An arginine projects from an acidic, partly helical stretch of the target, a DUF952 domain-containing protein from a Parvularculaceae bacterium. The binder is an antibody Fv that covers this stretch and the neighbouring loops. All structures and binding effects described here are computed, not measured.

Target sequence: MTAIYKILSLADWRGALESGLVPPADIDRRDGFIHLSAEDQVLETARLHFAGREDLVAAEFCAEDFGDHLKWEASRGGALFPHLFAELRADKATLARRLVAADGGFEFGGDVE

Starting Fv: VH: QVQLVQSGAEVKKPGSSVKVSCKASGGSLSDHRFSWVRQAPGQGLEWMGWIIPDHGRTNYAQKFQGRVIITADESSNTAYMELNSLKSEDTAVYYCAKEDYDTVLYGNTYEPKLYIIWGQGTMVTVSS VL: DIVLTQTPLSLPVSLGDQASISCRSSQSINEKNGFYQFHWYLQKPGQSPKLLIYKVSNRASGVPDRFSGSGSGTDFTLKISRVEAEDLGVYFCSQTHLFGGETFGAGTKLELK

Modelled complex:
């Protein structure tokens, strides 16, 4: 199982559990796919793009669950990032964890129900 | 302000092809998706397809599948629509349209305004 | 595929009248999950269409407050509280999906009696 993550607010995550779908972010709409992060990318993505946030969740998914809809593509900076070309079902999450501030960035916190 | 300027009117014979250009100025082509929509004389709007220029991904209306090719050239900031095997019922004004947002963020910390910018239209007339 | 049915197809009015245009979708459009968007356009004679209302109820830039949009699910409405001469033209509803295509209604011609 290859872990991949969506960073979103706790409010959006709880809304996704109710609606069944994780909503696309603004960047996802711009680019036409859902931006996800690998395990070794998620904390840097949070640091670069979500600085100062205290309401963040990293929802974990299994890359193997998405088949051909998941593509690993070069992003700005050259690294390969997981891009999802399908609606992201909330019931595909294996867990959700808080992202908490630490040393000018983020670290994983406790599980979210 | 972003503007879309399309290529000029064309007169074509049945069985030929047309390629219409749509050049963006005042913004990047690669930021958001482009759609092609046509309007036959006295008729409504008919979606043909779209492209996400940054990744080249396209989606075509089933009616045009196999006849339409939508492309983008980021170096010239221009999108293209090519329609093959033209018929008289393809006589229409062809529009490009671009989505644009005032801010794009990884998370939804602010609800952006949506702008949809239309080109001026390109008349394509198909007659023998 | 989603079909949008506009009523009426022609709407004759006097200046100062209230006008109402309906758009019905063949399938429920759940804009809460963020994948669908529903818009209204105005096309004046000899011009390209212009965005009037986006995401059901938001007025586009420069659109006066006499225009309002509402609806959910399968039923959407555009209202003009007091028709002015510059409001004459053809109104189109539309829906889009992040990974799908776009559908337009057939149009409603707003014209003087």
């Amino acid at each position: 199982m290859t872990a991949i993550y969506k960073i979103l607010s706790l409010a959006d995550w709880r809304g996704a559990l109710e609606s069944g779908l994780v909503p696309p972010a603004d960047i996802d709409r711009r680019d036409g796919f859902i931006h996800l992060s690998a395990e070794d990318q998620v904390l840097e993505t949070a640091r670069l793009h979500f600085a100062g946030r205290e309401d963040l969740v990293a929802a974990e998914f299994c890359a193997e669950d998405f088949g051909d809809h998941l593509k690993w593509e070069a992003s700005r900076g050259g690294a390969l990032f997981p891009h999802l070309f399908a609606e992201l079902r909330a019931d595909k999450a294996t867990l959700a964890r808080r992202l908490v501030a630490a040393d000018g960035g983020f670290e994983f916190g406790g599980d979210v129900e | 302000q972003v503007q879309l300027v399309q290529s000029g009117a064309e007169v074509k014979k049945p069985g030929s092809s047309v390629k219409v250009s749509c050049k963006a100025s005042g913004g990047s082509l690669s930021d958001h998706r482009f759609s092609w929509v046509r309007q036959a004389p006295g008729q409504g709007l008919e979606w043909m397809g779209w492209i996400i220029p940054d990744h080249g991904r396209t989606n075509y209306a089933q009616k045009f599948q196999g006849r339409v090719i939508i492309t983008a050239d980021e170096s010239s900031n221009t999108a293209y629509m090519e329609l093959n095997s033209l018929k008289s019922e393809d006589t229409a004004v062809y529009y490009c349209a671009k989505e644009d947002y005032d801010t794009v963020l990884y998370g939804n910390t602010y609800e952006p305004k949506l702008y949809i910018i239309w080109g001026q239209g390109t008349m394509v007339t198909v007659s023998s | 595929d989603i079909v949008l049915t506009q009523t009426p197809l022609s709407l004759p009015v006097s200046l100062g009248d209230q006008a109402s245009i309906s758009c019905r979708s063949s399938q429920s459009i759940n804009e809460k999950n963020g994948f669908y968007q529903f818009h209204w356009y105005l096309q004046k004679p000899g011009q390209s269409p212009k965005l009037l209302i986006y995401k059901v109820s938001n007025r586009a830039s420069g659109v006066p407050d006499r225009f309002s949009g509402s609806g959910s699910g399968t039923d959407f409405t555009l209202k003009i509280s007091r028709v002015e001469a510059e409001d004459l033209g053809v109104y189109f509803c539309s829906q889009t999906h992040l990974f799908g295509g776009e559908t337009f209604g057939a149009g409603t011609k707003l014209e003087l009696k």

Binder residues are labelled HC (heavy chain) or LC (light chain), and unlabelled residues belong to the target. Numbering is sequential along each chain. Each variant is built on, and compared with, the current lead, initially the starting Fv.

## Variant 1

HC H32N with LC F99L appears to have no effect on binding, and neither is kept. In CDR-H1, position 32 largely withdraws from R30. In CDR-L3, leucine retains the packing on F85 and A86 but loses F33. A new salt bridge between HC R57 and E73 may offset these losses.

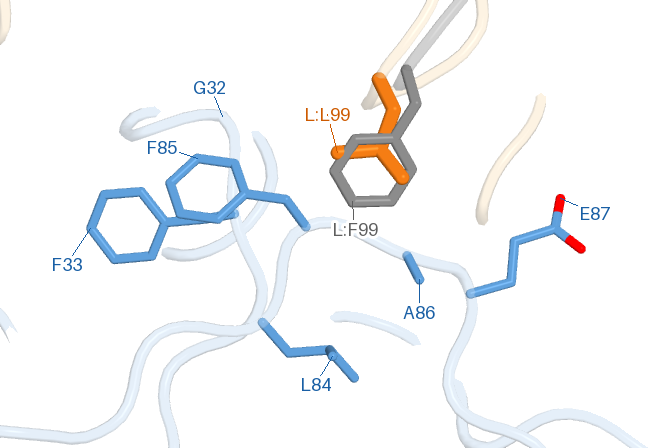
LC F99L near target F33, F85 and A86, with the old side chain gray, the new one orange and target residues blue. The close-ups each come from a single predicted structure, whose polar contacts are dashed; the description keeps to bonds found in a majority of the models.

## Variant 2

LC F99K is flagged for a possible large affinity loss and is dropped. The phenylalanine rests on F33, F85 and A86, whereas the lysine variant yields no reliable pose. This nonpolar patch probably accommodates a charge poorly.

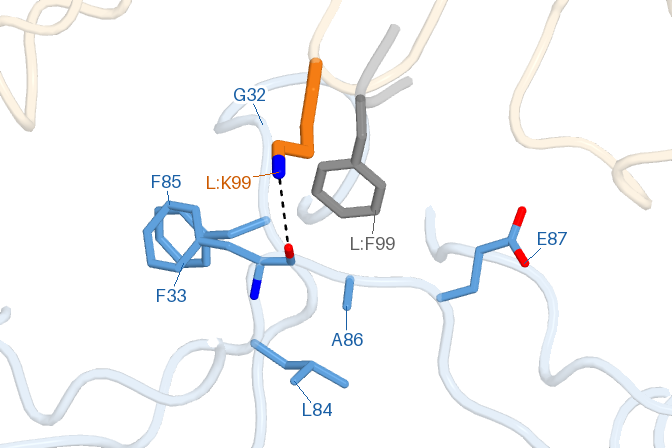
LC F99K beside target F33, F85 and A86.

## Variant 3

According to the prediction, HC N108H binds better and becomes the current lead. The CDR-H3 asparagine only grazes D12 and P24 to D26. Histidine hydrogen-bonds to D12, suggesting that its longer reach suits this carboxylate. HC H55 also gains packing on D31.

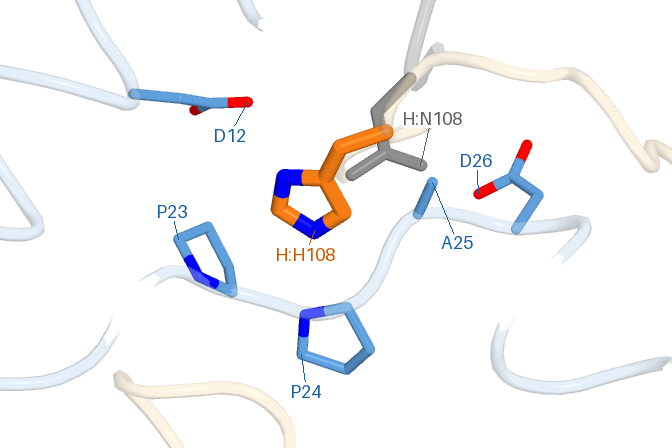
HC N108H with target D12 and P23 to D26.

## Variant 4

The interface after HC H55R and HC T109Y is plausibly less stable, so both are discarded. In CDR-H2, arginine keeps the F33 contact and forms a salt bridge with D31. In CDR-H3, tyrosine packs on D12 but gives up the threonine's hydrogen bonds to D26. That loss may outweigh the new charge pair, though the effects are not separated.

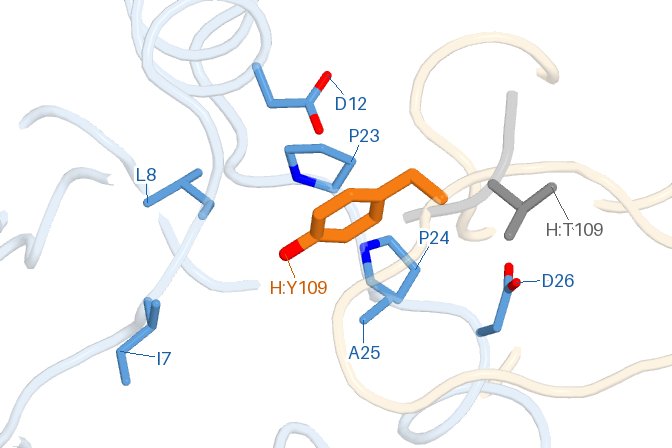
HC T109Y among target D12, P24 and D26.

## Variant 5

HC L105N with LC N33A is predicted to enhance affinity, and both carry forward. In CDR-H3, position 105 keeps its main-chain pairing with I27 but loses a backbone hydrogen bond to D26. In CDR-L1, alanine packs on L21 as asparagine did. These contacts do not explain the gain.

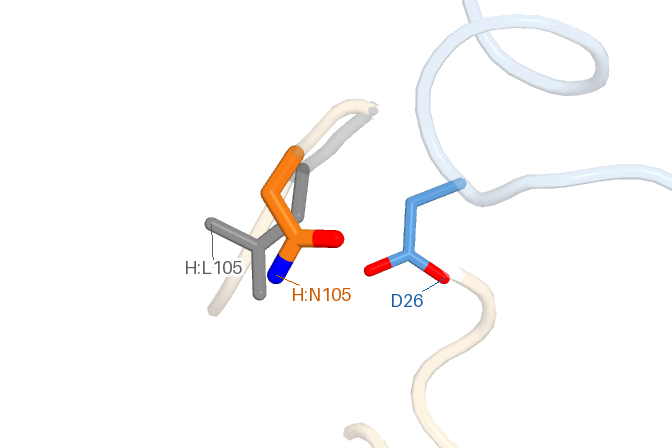
HC L105N next to target D26.

## Variant 6

In predicted binding, HC N105D with LC G100Y outperforms the current lead and replaces it. Aspartate retains the I27 pairing and adds packing and backbone hydrogen bonds with D26. Both residues are acidic, so charge attraction cannot account for this, and a better-seated main chain might. In CDR-L3, tyrosine packs on E87, where glycine had no lasting contact. Either mutation could supply the gain.

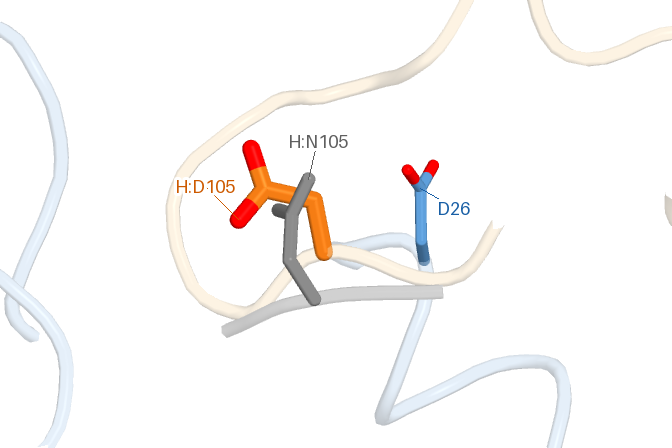
HC N105D next to target D26.

## Variant 7

HC Y106I with HC P112A appears to leave binding unchanged and is not adopted. Isoleucine packs on I27, H49 and F50 just as tyrosine does, implying that this CDR-H3 position needs nonpolar bulk more than a ring. Alanine loses the proline's marginal touch on D26, and HC D105 loses part of its hold on that residue.

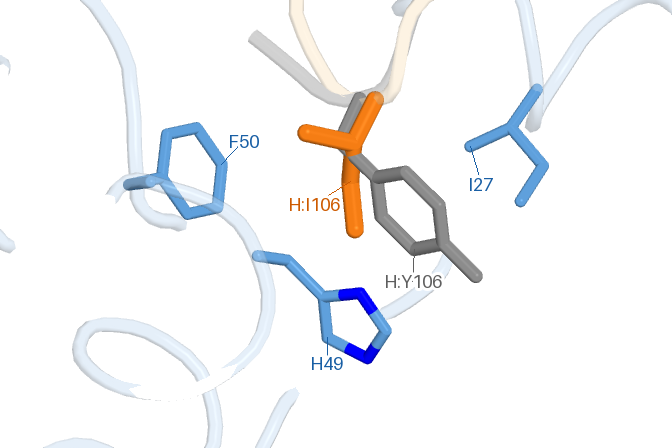
HC Y106I against target I27, H49 and F50.

## Variant 8

LC G34D with LC Y100F is flagged for a possible affinity loss, and the lead stands. In CDR-L1, aspartate keeps the backbone hydrogen bond to R29 and adds a salt bridge. Phenylalanine, however, loses the tyrosine's contact with E87, and HC H55 trades a hydrogen bond to the D31 backbone for packing. The missing hydroxyl or the reduced freedom of a glycine-free position could be responsible.

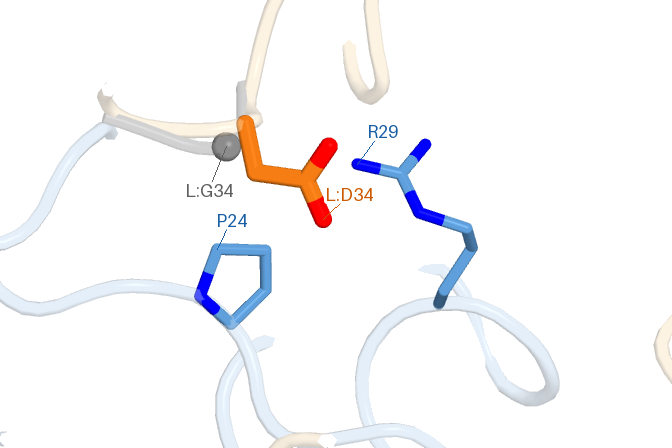
LC G34D near target P24 and R29.

## Variant 9

According to the prediction, HC D105E with LC Y36F binds about as well as the current lead, which is retained. Glutamate loses the main-chain pairing with D26 but still hydrogen-bonds to it and pairs with I27. In CDR-L1, either aromatic only brushes E87, so the hydroxyl seems dispensable.

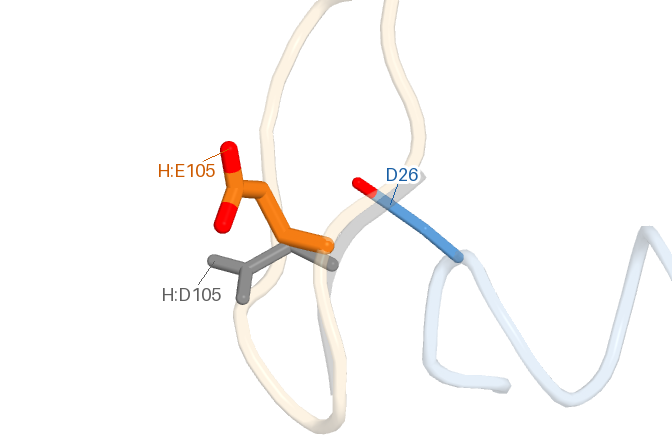
HC D105E beside target D26.

## Variant 10

The modelled interface after HC Y101D and LC F99W is much less stable, and both are rejected. In CDR-H3, aspartate abandons the tyrosine's packing on R29 and only grazes R30. Tryptophan keeps F85 and A86 but loses F33, while HC V104 comes away from I27 and R30. Leucine at LC 99 also lost F33, without a net penalty, which points toward the uncovered R29 or excess tryptophan bulk.

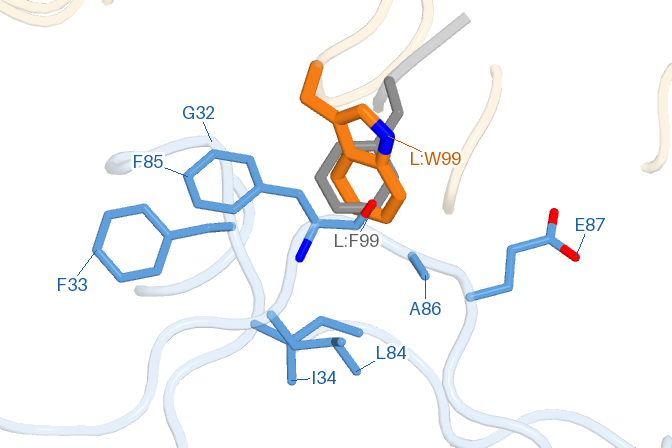
LC F99W with target F33, F85 and A86.

## Variant 11

HC G107R with LC G34P is predicted to lower affinity sharply and is set aside. The CDR-H3 glycine lies lightly against S9, D12 and F50, whereas arginine packs on the like-charged R53. Proline adds P23 and keeps the backbone bond to R29. HC D105 loses its hydrogen bonds to D26, and HC H55 its bond to D31. Charge repulsion or a stiffened CDR-L1 may be shifting the fit.

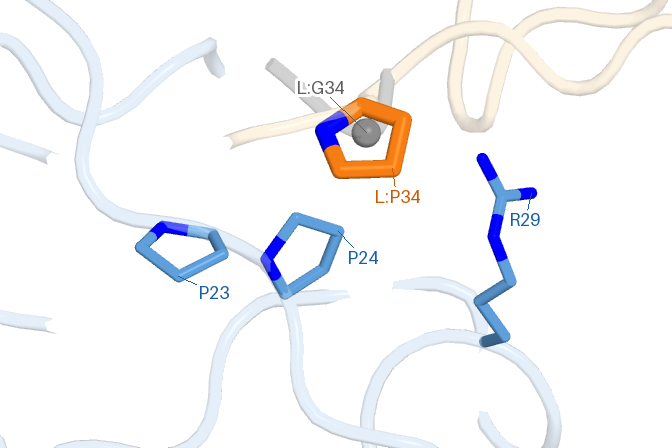
LC G34P near target P23, P24 and R29.

## Variant 12

LC L98I underperforms the current lead in predicted binding and is not kept. The CDR-L3 leucine packs on both P24 and R29, but isoleucine reaches only R29. Since the two are isomers, shape probably matters here as well as hydrophobicity.

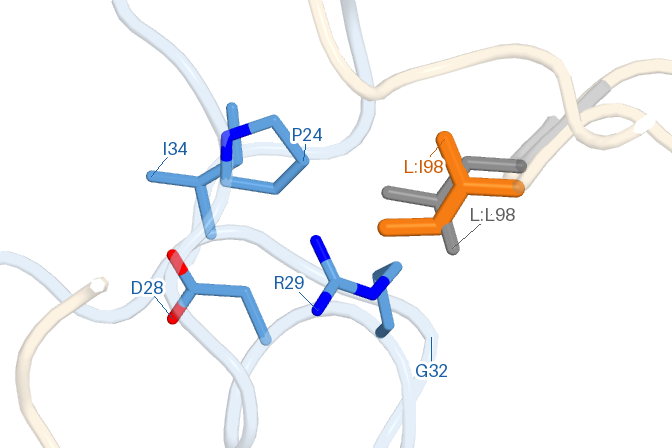
LC L98I by target P24 and R29.

## Variant 13

HC I52S with LC L98Q appears to impair binding severely, and both are dropped. In CDR-H2, serine retains little of the isoleucine's contact with D31. Glutamine hydrogen-bonds to the D28 backbone but leaves P24 and R29. HC H55 loses its bond to D31, and HC D54 exchanges one acidic neighbour, D31, for another, E73. New polar contacts seem a poor substitute for the lost packing.

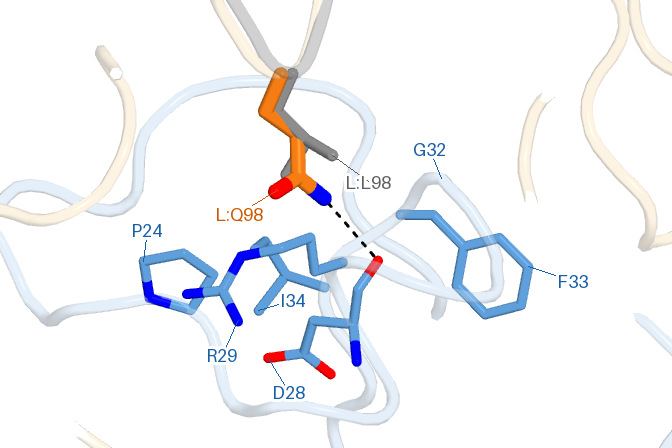
LC L98Q among target P24, D28 and R29.

## Variant 14

HC D105S with HC T109N is flagged as probably neutral for affinity, so the lead remains. Serine replaces the aspartate's backbone contacts to D26 with a side-chain hydrogen bond and preserves the I27 pairing. Asparagine gains a backbone bond to D26, which threonine now barely reaches. A negative charge at HC 105 thus seems unnecessary.

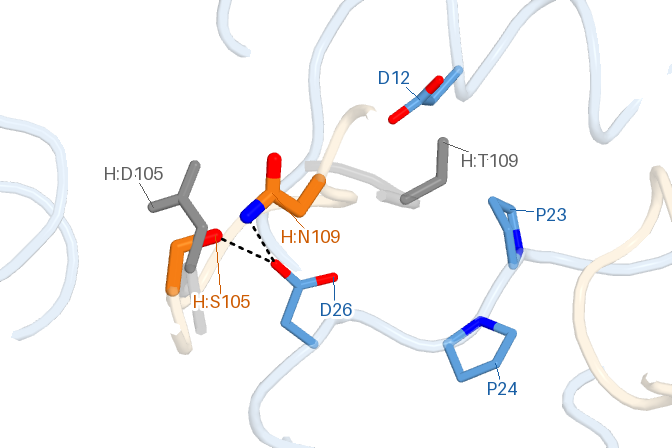
HC D105S and HC T109N around target P24 and D26.

## Variant 15

According to the prediction, HC G107F with LC F99Y binds much like the current lead and is not adopted. Phenylalanine packs on L8, S9, F50, R53 and L56 and pairs with the D26 backbone. Tyrosine keeps F33, F85 and A86 and adds hydrogen bonds to the L84 and A86 backbones. Why the added contacts bring no gain is unclear.

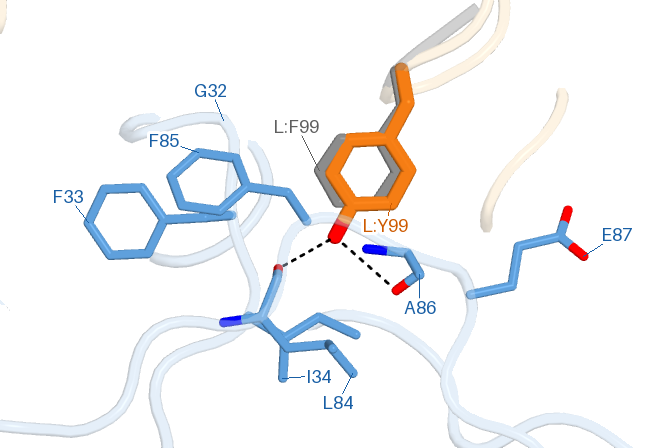
LC F99Y with target F33, L84, F85 and A86.

## What the target favors

The best design is variant 6, carrying HC L105D, HC N108H, LC N33A and LC G100Y. Its modelled interface is confident, and it is predicted to bind far better than the starting Fv.

Final Fv: VH: QVQLVQSGAEVKKPGSSVKVSCKASGGSLSDHRFSWVRQAPGQGLEWMGWIIPDHGRTNYAQKFQGRVIITADESSNTAYMELNSLKSEDTAVYYCAKEDYDTVDYGHTYEPKLYIIWGQGTMVTVSS VL: DIVLTQTPLSLPVSLGDQASISCRSSQSINEKAGFYQFHWYLQKPGQSPKLLIYKVSNRASGVPDRFSGSGSGTDFTLKISRVEAEDLGVYFCSQTHLFYGETFGAGTKLELK

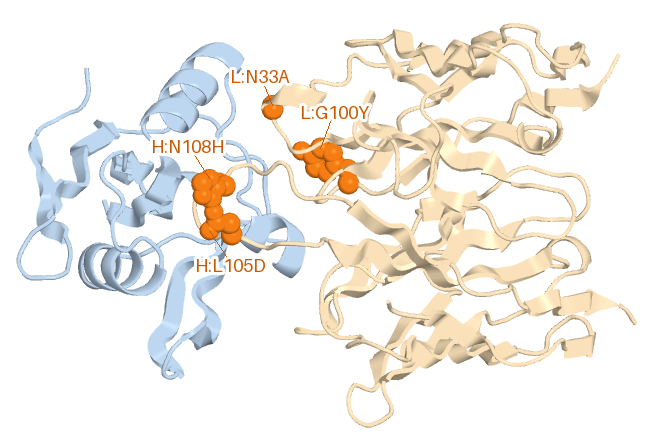
The final complex, with the target pale blue, the binder pale orange and side chains that differ from the start as orange spheres.

The predictions favor a CDR-H3 that pairs its backbone with D26 and I27. HC 105 accepts aspartate, glutamate or serine, while HC V104 and a bulky hydrophobe at HC 106 cover I27 and its neighbours. Histidine is preferred to asparagine at HC 108, although its D12 bond is not a steady feature of the final model.

Around R29, the predictions favor leucine specifically at LC 98 and, less certainly, HC Y101 and LC G34. The F33, F85 and A86 patch suits phenylalanine, tyrosine or leucine at LC 99. Beside it, LC F35, LC H97 and LC Y100 engage E87.

The clearest mutations to avoid are lysine at LC 99 and isoleucine at LC 98. Paired mutations also caution against shrinking HC I52, placing arginine near R53, or adding salt bridges while giving up existing contacts.